Interviewer: The target is an HdeA/HdeB family protein from Hyphomicrobiales: MFFRNALVAATVSFSAFAAHAADPIGIPACDDFLTKYEACISGKVPEAQKSMFQGQIDQMRKSWTDLAKNPQTKPSMEAMCKSSSDQMKTAVSAYGCTF

The starting binder is a nanobody, numbered sequentially along its chain: QVQLQESGGGLVQAGGSLRLSCAASGSDFTIVYAGWYRQAPGKEREFVAGIGSDGDTKYADSVKGRFTISRDNAKNTVYLQMNSLKPEDTAVYYCAVFVLRISRGGVIFFYISLYWGQGTQVTVSS

In silico complex, binder last:
């Protein structure tokens, strides 16, 4: 998300979305969940489905980052991400993923 | 998709009790985490209580011992029992649920989405 200030010049160039490395959310259970889910997609999910799952992860990461920065929702994030890991273990067991 | 319906708000005198309900409707979802949040006039929305899929609970310090969160998975409903209400508990209360959805049709994928209710007013008169 880029900007609030009016300083213009910069945005176009490259700063491209150096979303190459996923920024950590800063909540351990959430970062652990997303790391494992990405590994599951890249290693176990069929090729035809990978881009869709990656799109879902990107959406979750953005949403969860916003929630972790918001003082109203941050207190619930550790427990929410822990519950997500528990539920996902069952859902993706057929792919052999570890959560 | 998933719709949330809050109910149980209203006007009550200090020391009284109210029970809020948040019913989730839709198909092919599981609530993985649910919580209640509140926003008083002139303040930011704040966390009140949360409950995970295992039944583990967490409370804001200001409500510990007075509020109890619970869930009925068969009804996809989350409750907040509010006892010993104080005027400073006056707020709009929002339920928020994180749901896991499973898609079919030859593609299996799982995603978690956050849904908010529209809010229910709780007013505690002194």
């Amino acid at each position: 998300m880029f900007f609030r200030n009016a300083l213009v010049a910069a945005t176009v160039s490259f700063s491209a979305f150096a979303a190459h490395a996923a920024d950590p959310i800063g909540i351990p259970a959430c970062d652990d969940f997303l790391t494992k889910y990405e590994a599951c997609i890249s290693g176990k999910v069929p090729e035809a489905q990978k881009s869709m799952f990656q799109g879902q992860i990107d959406q979750m990461r953005k949403s969860w980052t916003d929630l972790a920065k918001n003082p109203q929702t941050k207190p619930s994030m550790e427990a929410m991400c822990k519950s997500s890991s528990d539920q996902m273990k069952t859902a993706v067991s057929a792919y052999g993923c570890t959560f | 998709q998933v719709q949330l319906q809050e109910s149980g708000g209203g006007l009550v005198q200090a020391g009284g009790s109210l029970r809020l309900s948040c019913a989730a409707s839709g198909s092919d979802f599981t609530i993985v985490y649910a919580g209640w949040y509140r926003q008083a006039p002139g303040k930011e929305r704040e966390f009140v209580a949360g409950i995970g899929s295992d039944g583990d609970t967490k409370y804001a310090d200001s409500v510990k011992g007075r509020f109890t969160i619970s869930r009925d998975n068969a009804k996809n409903t989350v409750y907040l029992q509010m006892n010993s209400l104080k005027p400073e508990d006056t707020a709009v209360y929002y339920c928020a649920v994180f749901v896991l959805r499973i898609s079919r049709g030859g593609v299996i994928f799982f995603y978690i989405s956050l849904y908010w209710g529209q809010g229910t007013q709780v007013t505690v008169s002194s």

Where do they meet?

Designer: On a mostly helical site. The binder's CDR3 loop reaches hydrophobic target residues including Phe53, Trp64 and Met88, while CDR1, CDR2 and the framework meet the stretch from Gln72 to Gln87. All structures and binding outcomes here are computed predictions, with nothing measured.

Interviewer: What happens with p.Tyr33Asp and p.Phe109Leu in the binder?

Designer: Tyr33 in CDR1 rests against target Ser76, Ala79 and Met80, and Phe109 in CDR3 against target Met52, Phe53 and Gln56. The modelled interaction gets weaker. No reliable pose emerges, but burying aspartate's charge is probably costly. The parent sequence, meaning the best design so far, stays.

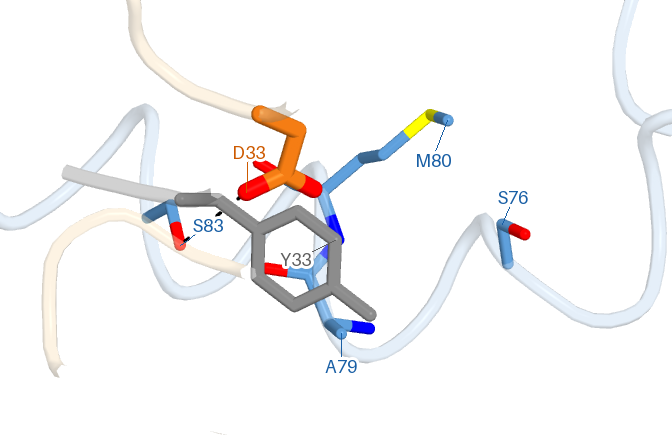
Replacement p.Tyr33Asp, old side chain gray and new orange, with target Ser76, Ala79 and Met80 in blue. In every panel, a dashed line is a polar contact in that particular model; a bond that most other predictions lack is treated as absent in the text.

Interviewer: And p.Tyr33Arg, p.Ser53Arg and p.Phe98Leu?

Designer: Besides Tyr33, this changes CDR2's Ser53, whose backbone hydrogen-bonds to target Ser83, and CDR3's Phe98, which contacts target Leu67 and Met80. Predicted binding weakens. The pose is uncertain; the long, charged arginines may fit poorly against this helix.

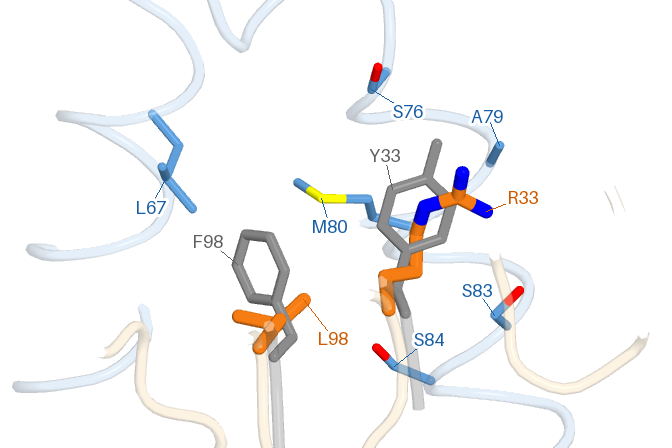
Replacements p.Tyr33Arg and p.Phe98Leu beside target Leu67, Ser76, Ala79 and Met80.

Interviewer: What about p.Ile108Pro with p.Phe109Leu?

Designer: Ile108, Phe109's neighbour in CDR3, leans on target Tyr95. The modelled interaction gets stronger, and this mutant becomes the parent sequence. Both new residues only graze the target, but binder Phe110 gains contact with target Phe53 and a backbone hydrogen bond to Gln56. Proline may favourably constrain the loop, outweighing hydrogen bonds lost elsewhere.

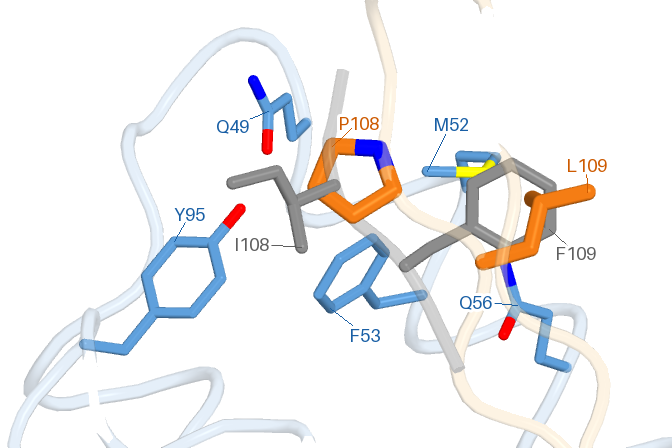
Replacements p.Ile108Pro and p.Phe109Leu near target Met52, Phe53, Gln56 and Tyr95.

Interviewer: How do p.Thr30Ser, p.Gly52Asp and p.Ile102Leu fare?

Designer: Thr30 in CDR1 brushes target Gln87, Gly52 in CDR2 brushes target Ser83, and Ile102 in CDR3 has no steady partner. The modelled interaction is far weaker, with no dependable pose. Aspartate may bring charge too close to the helix.

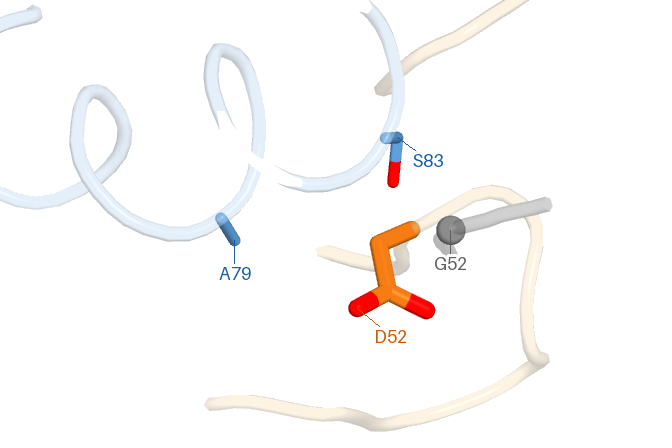
Replacement p.Gly52Asp beside target Ala79 and Ser83.

Interviewer: And p.Ser53His, p.Phe98Gly and p.Leu114Asn?

Designer: Ser53 now hydrogen-bonds to target Ser83 and Gln87, while Phe98 and CDR3's Leu114 share target Leu67. Predicted binding weakens sharply. The pose is unresolved, but removing two hydrophobic side chains plausibly uncovers that leucine.

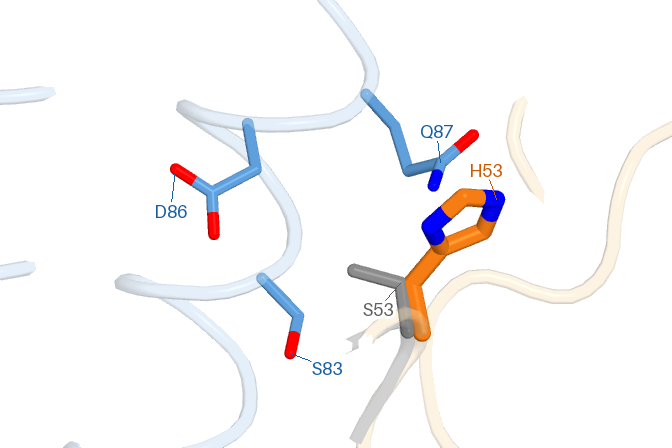
Replacement p.Ser53His, laid onto the parent's pose, with target Ser83, Asp86 and Gln87.

Interviewer: What of p.Tyr33Ile with p.Tyr111Gly?

Designer: Tyr33 still covers its helical patch, and CDR3's Tyr111 touches target Gln56 and Met60. This mutant's modelled interaction is much weaker, and its placement unclear. Losing both rings may cost packing, and glycine may loosen the loop.

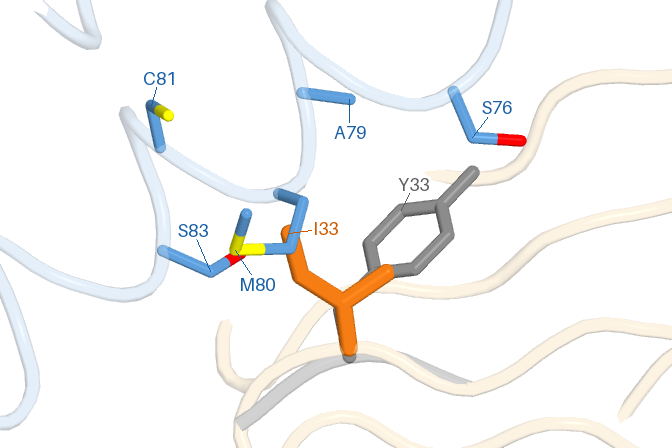
Replacement p.Tyr33Ile, laid onto the parent's pose, with target Ser76, Ala79 and Met80.

Interviewer: And p.Gly52Thr with p.Asp56Glu?

Designer: Both lie in CDR2, where Gly52 skims target Ser83 and Asp56 has no consistent contact. The modelled interaction strengthens, so both are kept. Thr52 lightly touches target Ala79 and Ser83, Glu56 stays free, and binder Val32 and Ser53 gain hydrogen bonds to Ser83. Small, neutral threonine may settle where charged aspartate cannot.

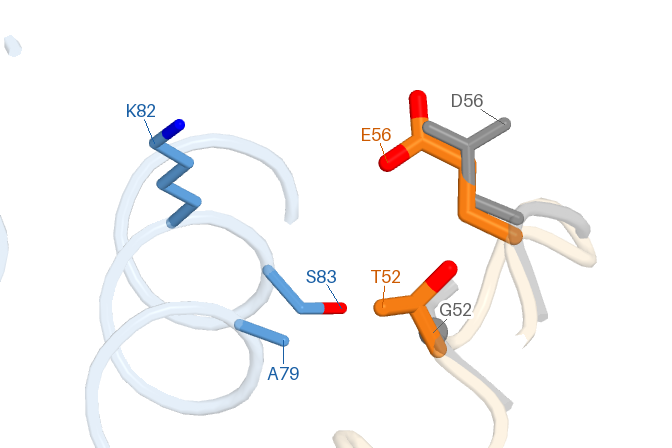
Replacements p.Gly52Thr and p.Asp56Glu near target Ala79, Lys82 and Ser83.

Interviewer: What do p.Thr30Asn and p.Tyr33Val do?

Designer: Thr30 grazes target Gln87, and Tyr33 spans target Ser76, Ala79 and Met80. Predicted binding gets far weaker. Asn30 hydrogen-bonds to Gln87, but binder Ser53 loses that partner and Val33 misses Ser76. Valine is probably too short to replace the ring.

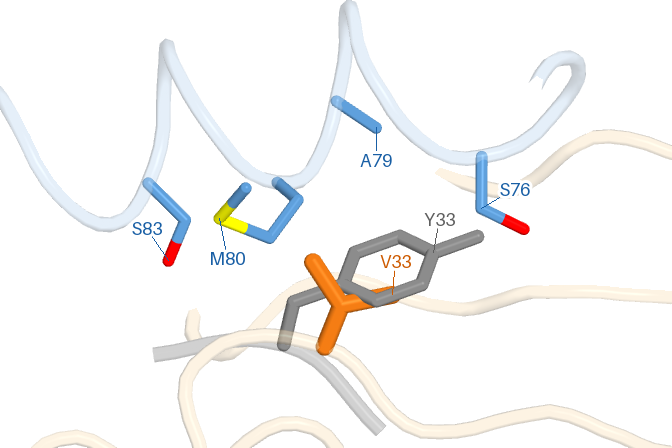
Replacement p.Tyr33Val beside target Ser76, Ala79 and Met80.

Interviewer: And p.Tyr33Leu, p.Gly106Asp and p.Tyr111Thr?

Designer: Tyr33 has the same partners, CDR3's Gly106 skims target Tyr95, and Tyr111 contacts target Gln56, Gln59 and Met60. The modelled interaction weakens. Leu33 keeps tyrosine's partners and Asp106 still skims Tyr95, but Thr111 has no steady contact and binder Ser53 loses hydrogen bonds. Those losses may matter, though no single replacement is isolated.

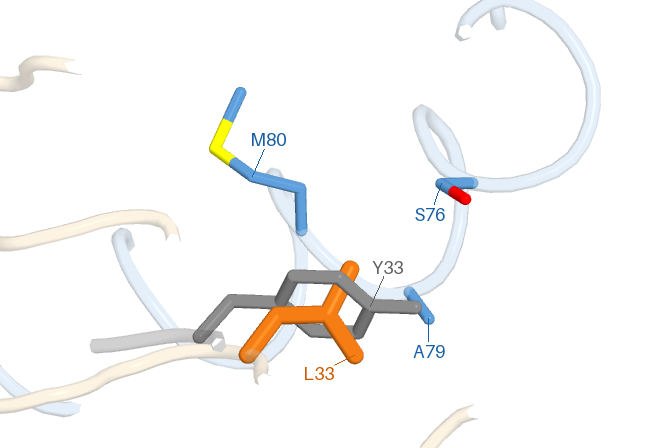
Replacement p.Tyr33Leu beside target Ser76, Ala79 and Met80.

Interviewer: How about p.Phe29Leu, p.Thr30Asn and p.Ile112Val?

Designer: In CDR1, Phe29 lacks a stable contact and Thr30 grazes target Gln87. CDR3's Ile112 sits against target Phe33, Met60, Trp64 and Ser84. A stronger modelled interaction makes this the parent sequence. Leu29 stays free and Val112 touches only lightly, but Asn30 hydrogen-bonds to Gln87 and binder Ile102 reaches target Ala91. Pairing the two amides may help, as may the repacking of CDR3.

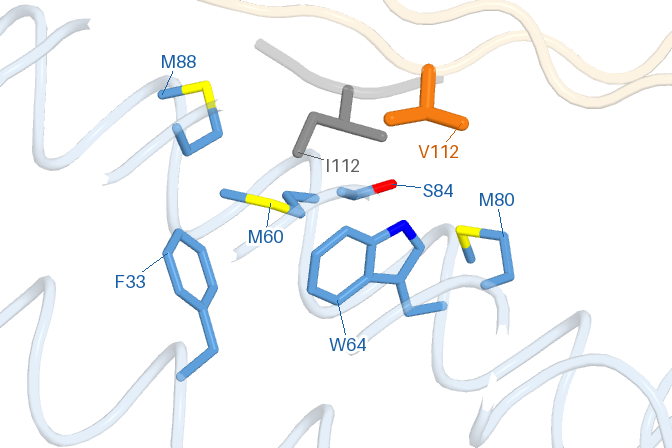
Replacement p.Ile112Val among target Phe33, Met60, Trp64 and Ser84.

Interviewer: And p.Tyr111Pro with p.Leu114Tyr?

Designer: Tyr111 now just brushes target Gln59, and Leu114 target Leu67 and Thr73. Predicted binding becomes much weaker. Without a trustworthy pose, I can only suggest that proline distorts the backbone beside binder Phe110, or that tyrosine crowds its neighbours.

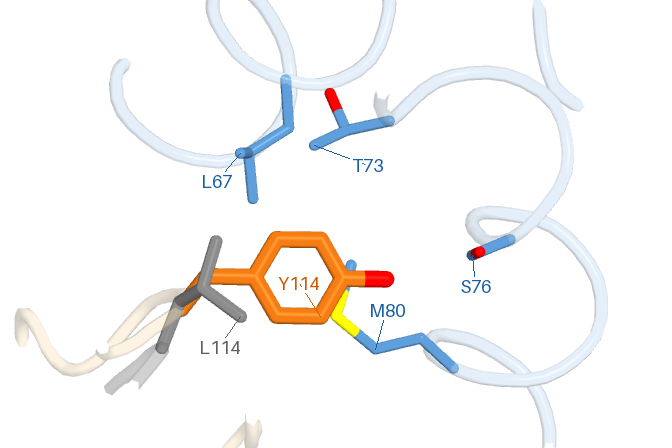
Replacement p.Leu114Tyr near target Leu67, Thr73, Ser76 and Met80.

Interviewer: What about p.Phe98Lys with p.Leu109Pro?

Designer: Phe98 rests on target Met80, and Leu109 on target Met52, Phe53 and Gln56. The modelled interaction weakens greatly, leaving no clear pose. Lysine would put charge against methionine, and a second consecutive proline may misshape CDR3.

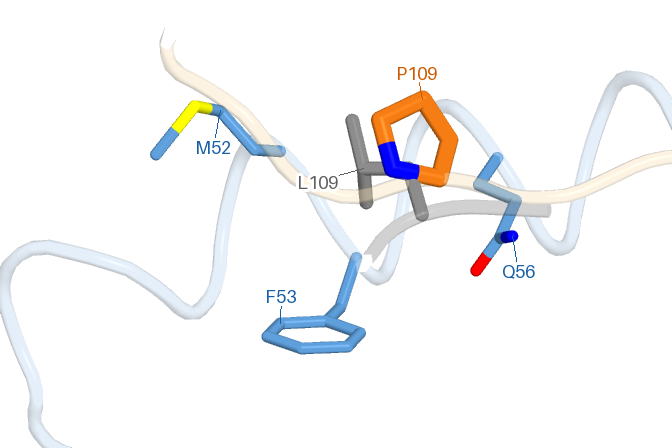
Replacement p.Leu109Pro, laid onto the parent's pose, with target Met52, Phe53 and Gln56.

Interviewer: And p.Val107Ile with p.Tyr111Thr?

Designer: Val107 in CDR3 contacts target Gln49 and Phe53, while Tyr111 grazes target Gln59. The modelled interaction gets stronger, and both carry forward. Ile107 meets target Lys44, Val45, Phe53 and Tyr95, and binder Pro108 gains target Ala91 and Val92. Thr111 touches little, so the larger isoleucine filling a hydrophobic patch seems the likelier explanation.

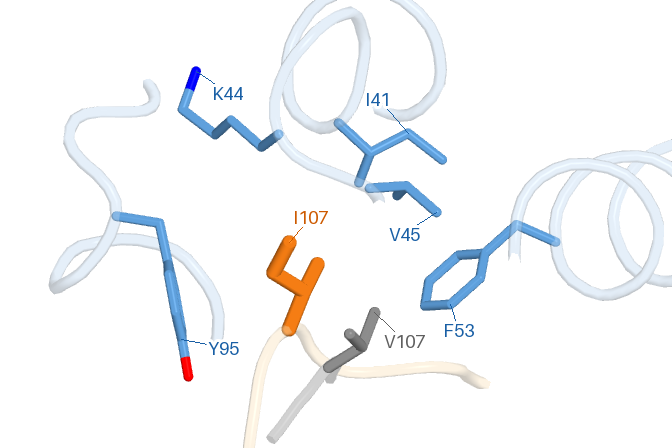
Replacement p.Val107Ile, with the old binder laid onto the new pose, near target Lys44, Val45, Phe53 and Tyr95.

Interviewer: What follows from p.Tyr33Ala and p.Leu109Ile?

Designer: Tyr33 now also hydrogen-bonds to target Ser76, and Leu109 lies against target Phe53 and Gln56. Predicted binding is far weaker. Ala33 loses Ser76, and Ile109 merely grazes Gln56. Alanine presumably lacks the reach, and isoleucine's branching may fit less well.

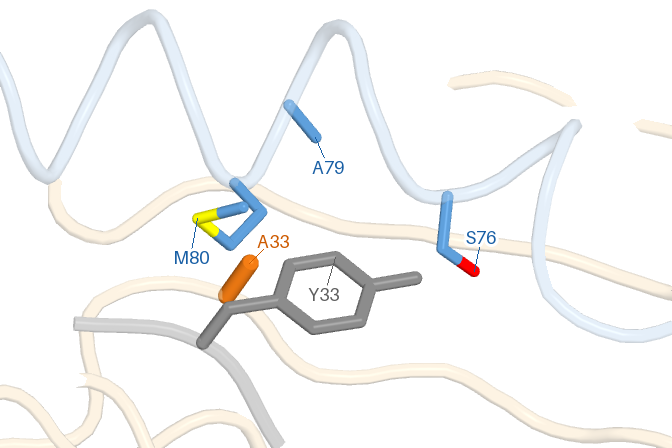
Replacement p.Tyr33Ala beside target Ser76, Ala79 and Met80.

Interviewer: And p.Tyr33Asp with p.Leu100Trp?

Designer: Tyr33 holds that same patch, and CDR3's Leu100 touches target Gln87. The modelled interaction gets much weaker, with no settled pose. Aspartate's charge is again suspect, though tryptophan could also be too bulky.

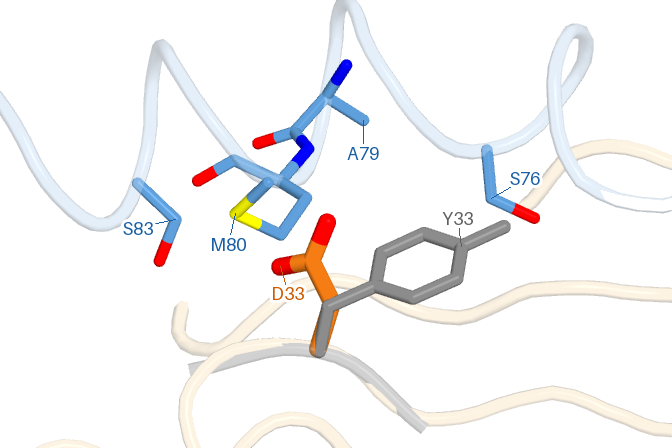
Replacement p.Tyr33Asp, laid onto the parent's pose, with target Ser76, Ala79 and Met80.

Interviewer: What about p.Thr52Gly with p.Leu109Ile?

Designer: Thr52 sits on target Ala79, and Leu109 on target Phe53 and Gln56. The modelled interaction weakens. Gly52 only skims target Ser83, and Ile109 only Gln56. Binder Asp54 gains a salt bridge to target Lys82, apparently too little to offset the lost packing.

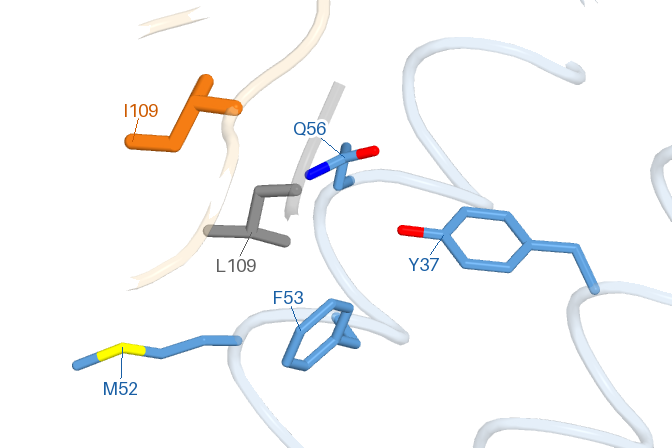
Replacement p.Leu109Ile near target Tyr37, Met52, Phe53 and Gln56.

Interviewer: Which design comes out best?

Designer: The one carrying p.Phe29Leu, p.Thr30Asn, p.Gly52Thr, p.Asp56Glu, p.Val107Ile, p.Ile108Pro, p.Phe109Leu, p.Tyr111Thr and p.Ile112Val. Its interface is confidently predicted, and its modelled interaction is far stronger than at the start. Its sequence is: QVQLQESGGGLVQAGGSLRLSCAASGSDLNIVYAGWYRQAPGKEREFVAGITSDGETKYADSVKGRFTISRDNAKNTVYLQMNSLKPEDTAVYYCAVFVLRISRGGIPLFTVSLYWGQGTQVTVSS

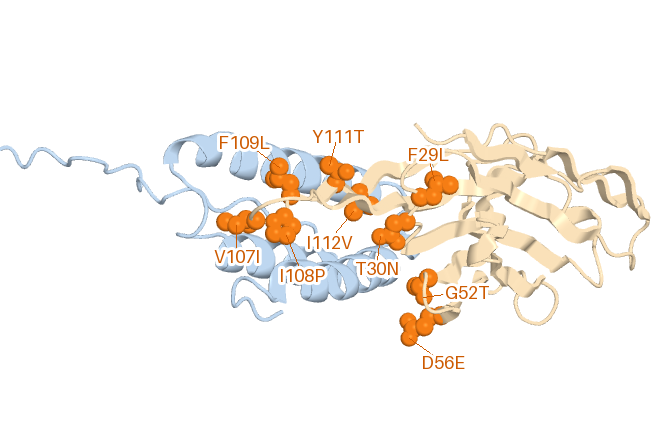
The final complex, target pale blue and binder pale orange, with side chains that differ from the start as orange spheres.

Interviewer: So what does this target want from a binder?

Designer: The predictions favour a hydrophobic CDR3. Binder Phe110, never replaced, lies among target Phe33, Tyr37, Met60, Trp64 and Met88. Beside it, Ile107, Pro108 and Leu109 cover the surface around target Phe53 and Tyr95, and backbone hydrogen bonds secure the loop.

Across the site, they favour aromatic binder residues Tyr33 and Phe98 over target Met80, with the tyrosine also bonding to target Ser76. Small, neutral binder side chains complete the fit: Thr52 against target Ala79, Ser53 bonding to Ser83, and Asn30 to Gln87.

They disfavour replacing binder Tyr33 or Phe98, charge at position 52, bulk at 53, isoleucine or proline at 109, and glycine or proline at 111. Every mutant combines replacements, so each of these preferences remains an inference.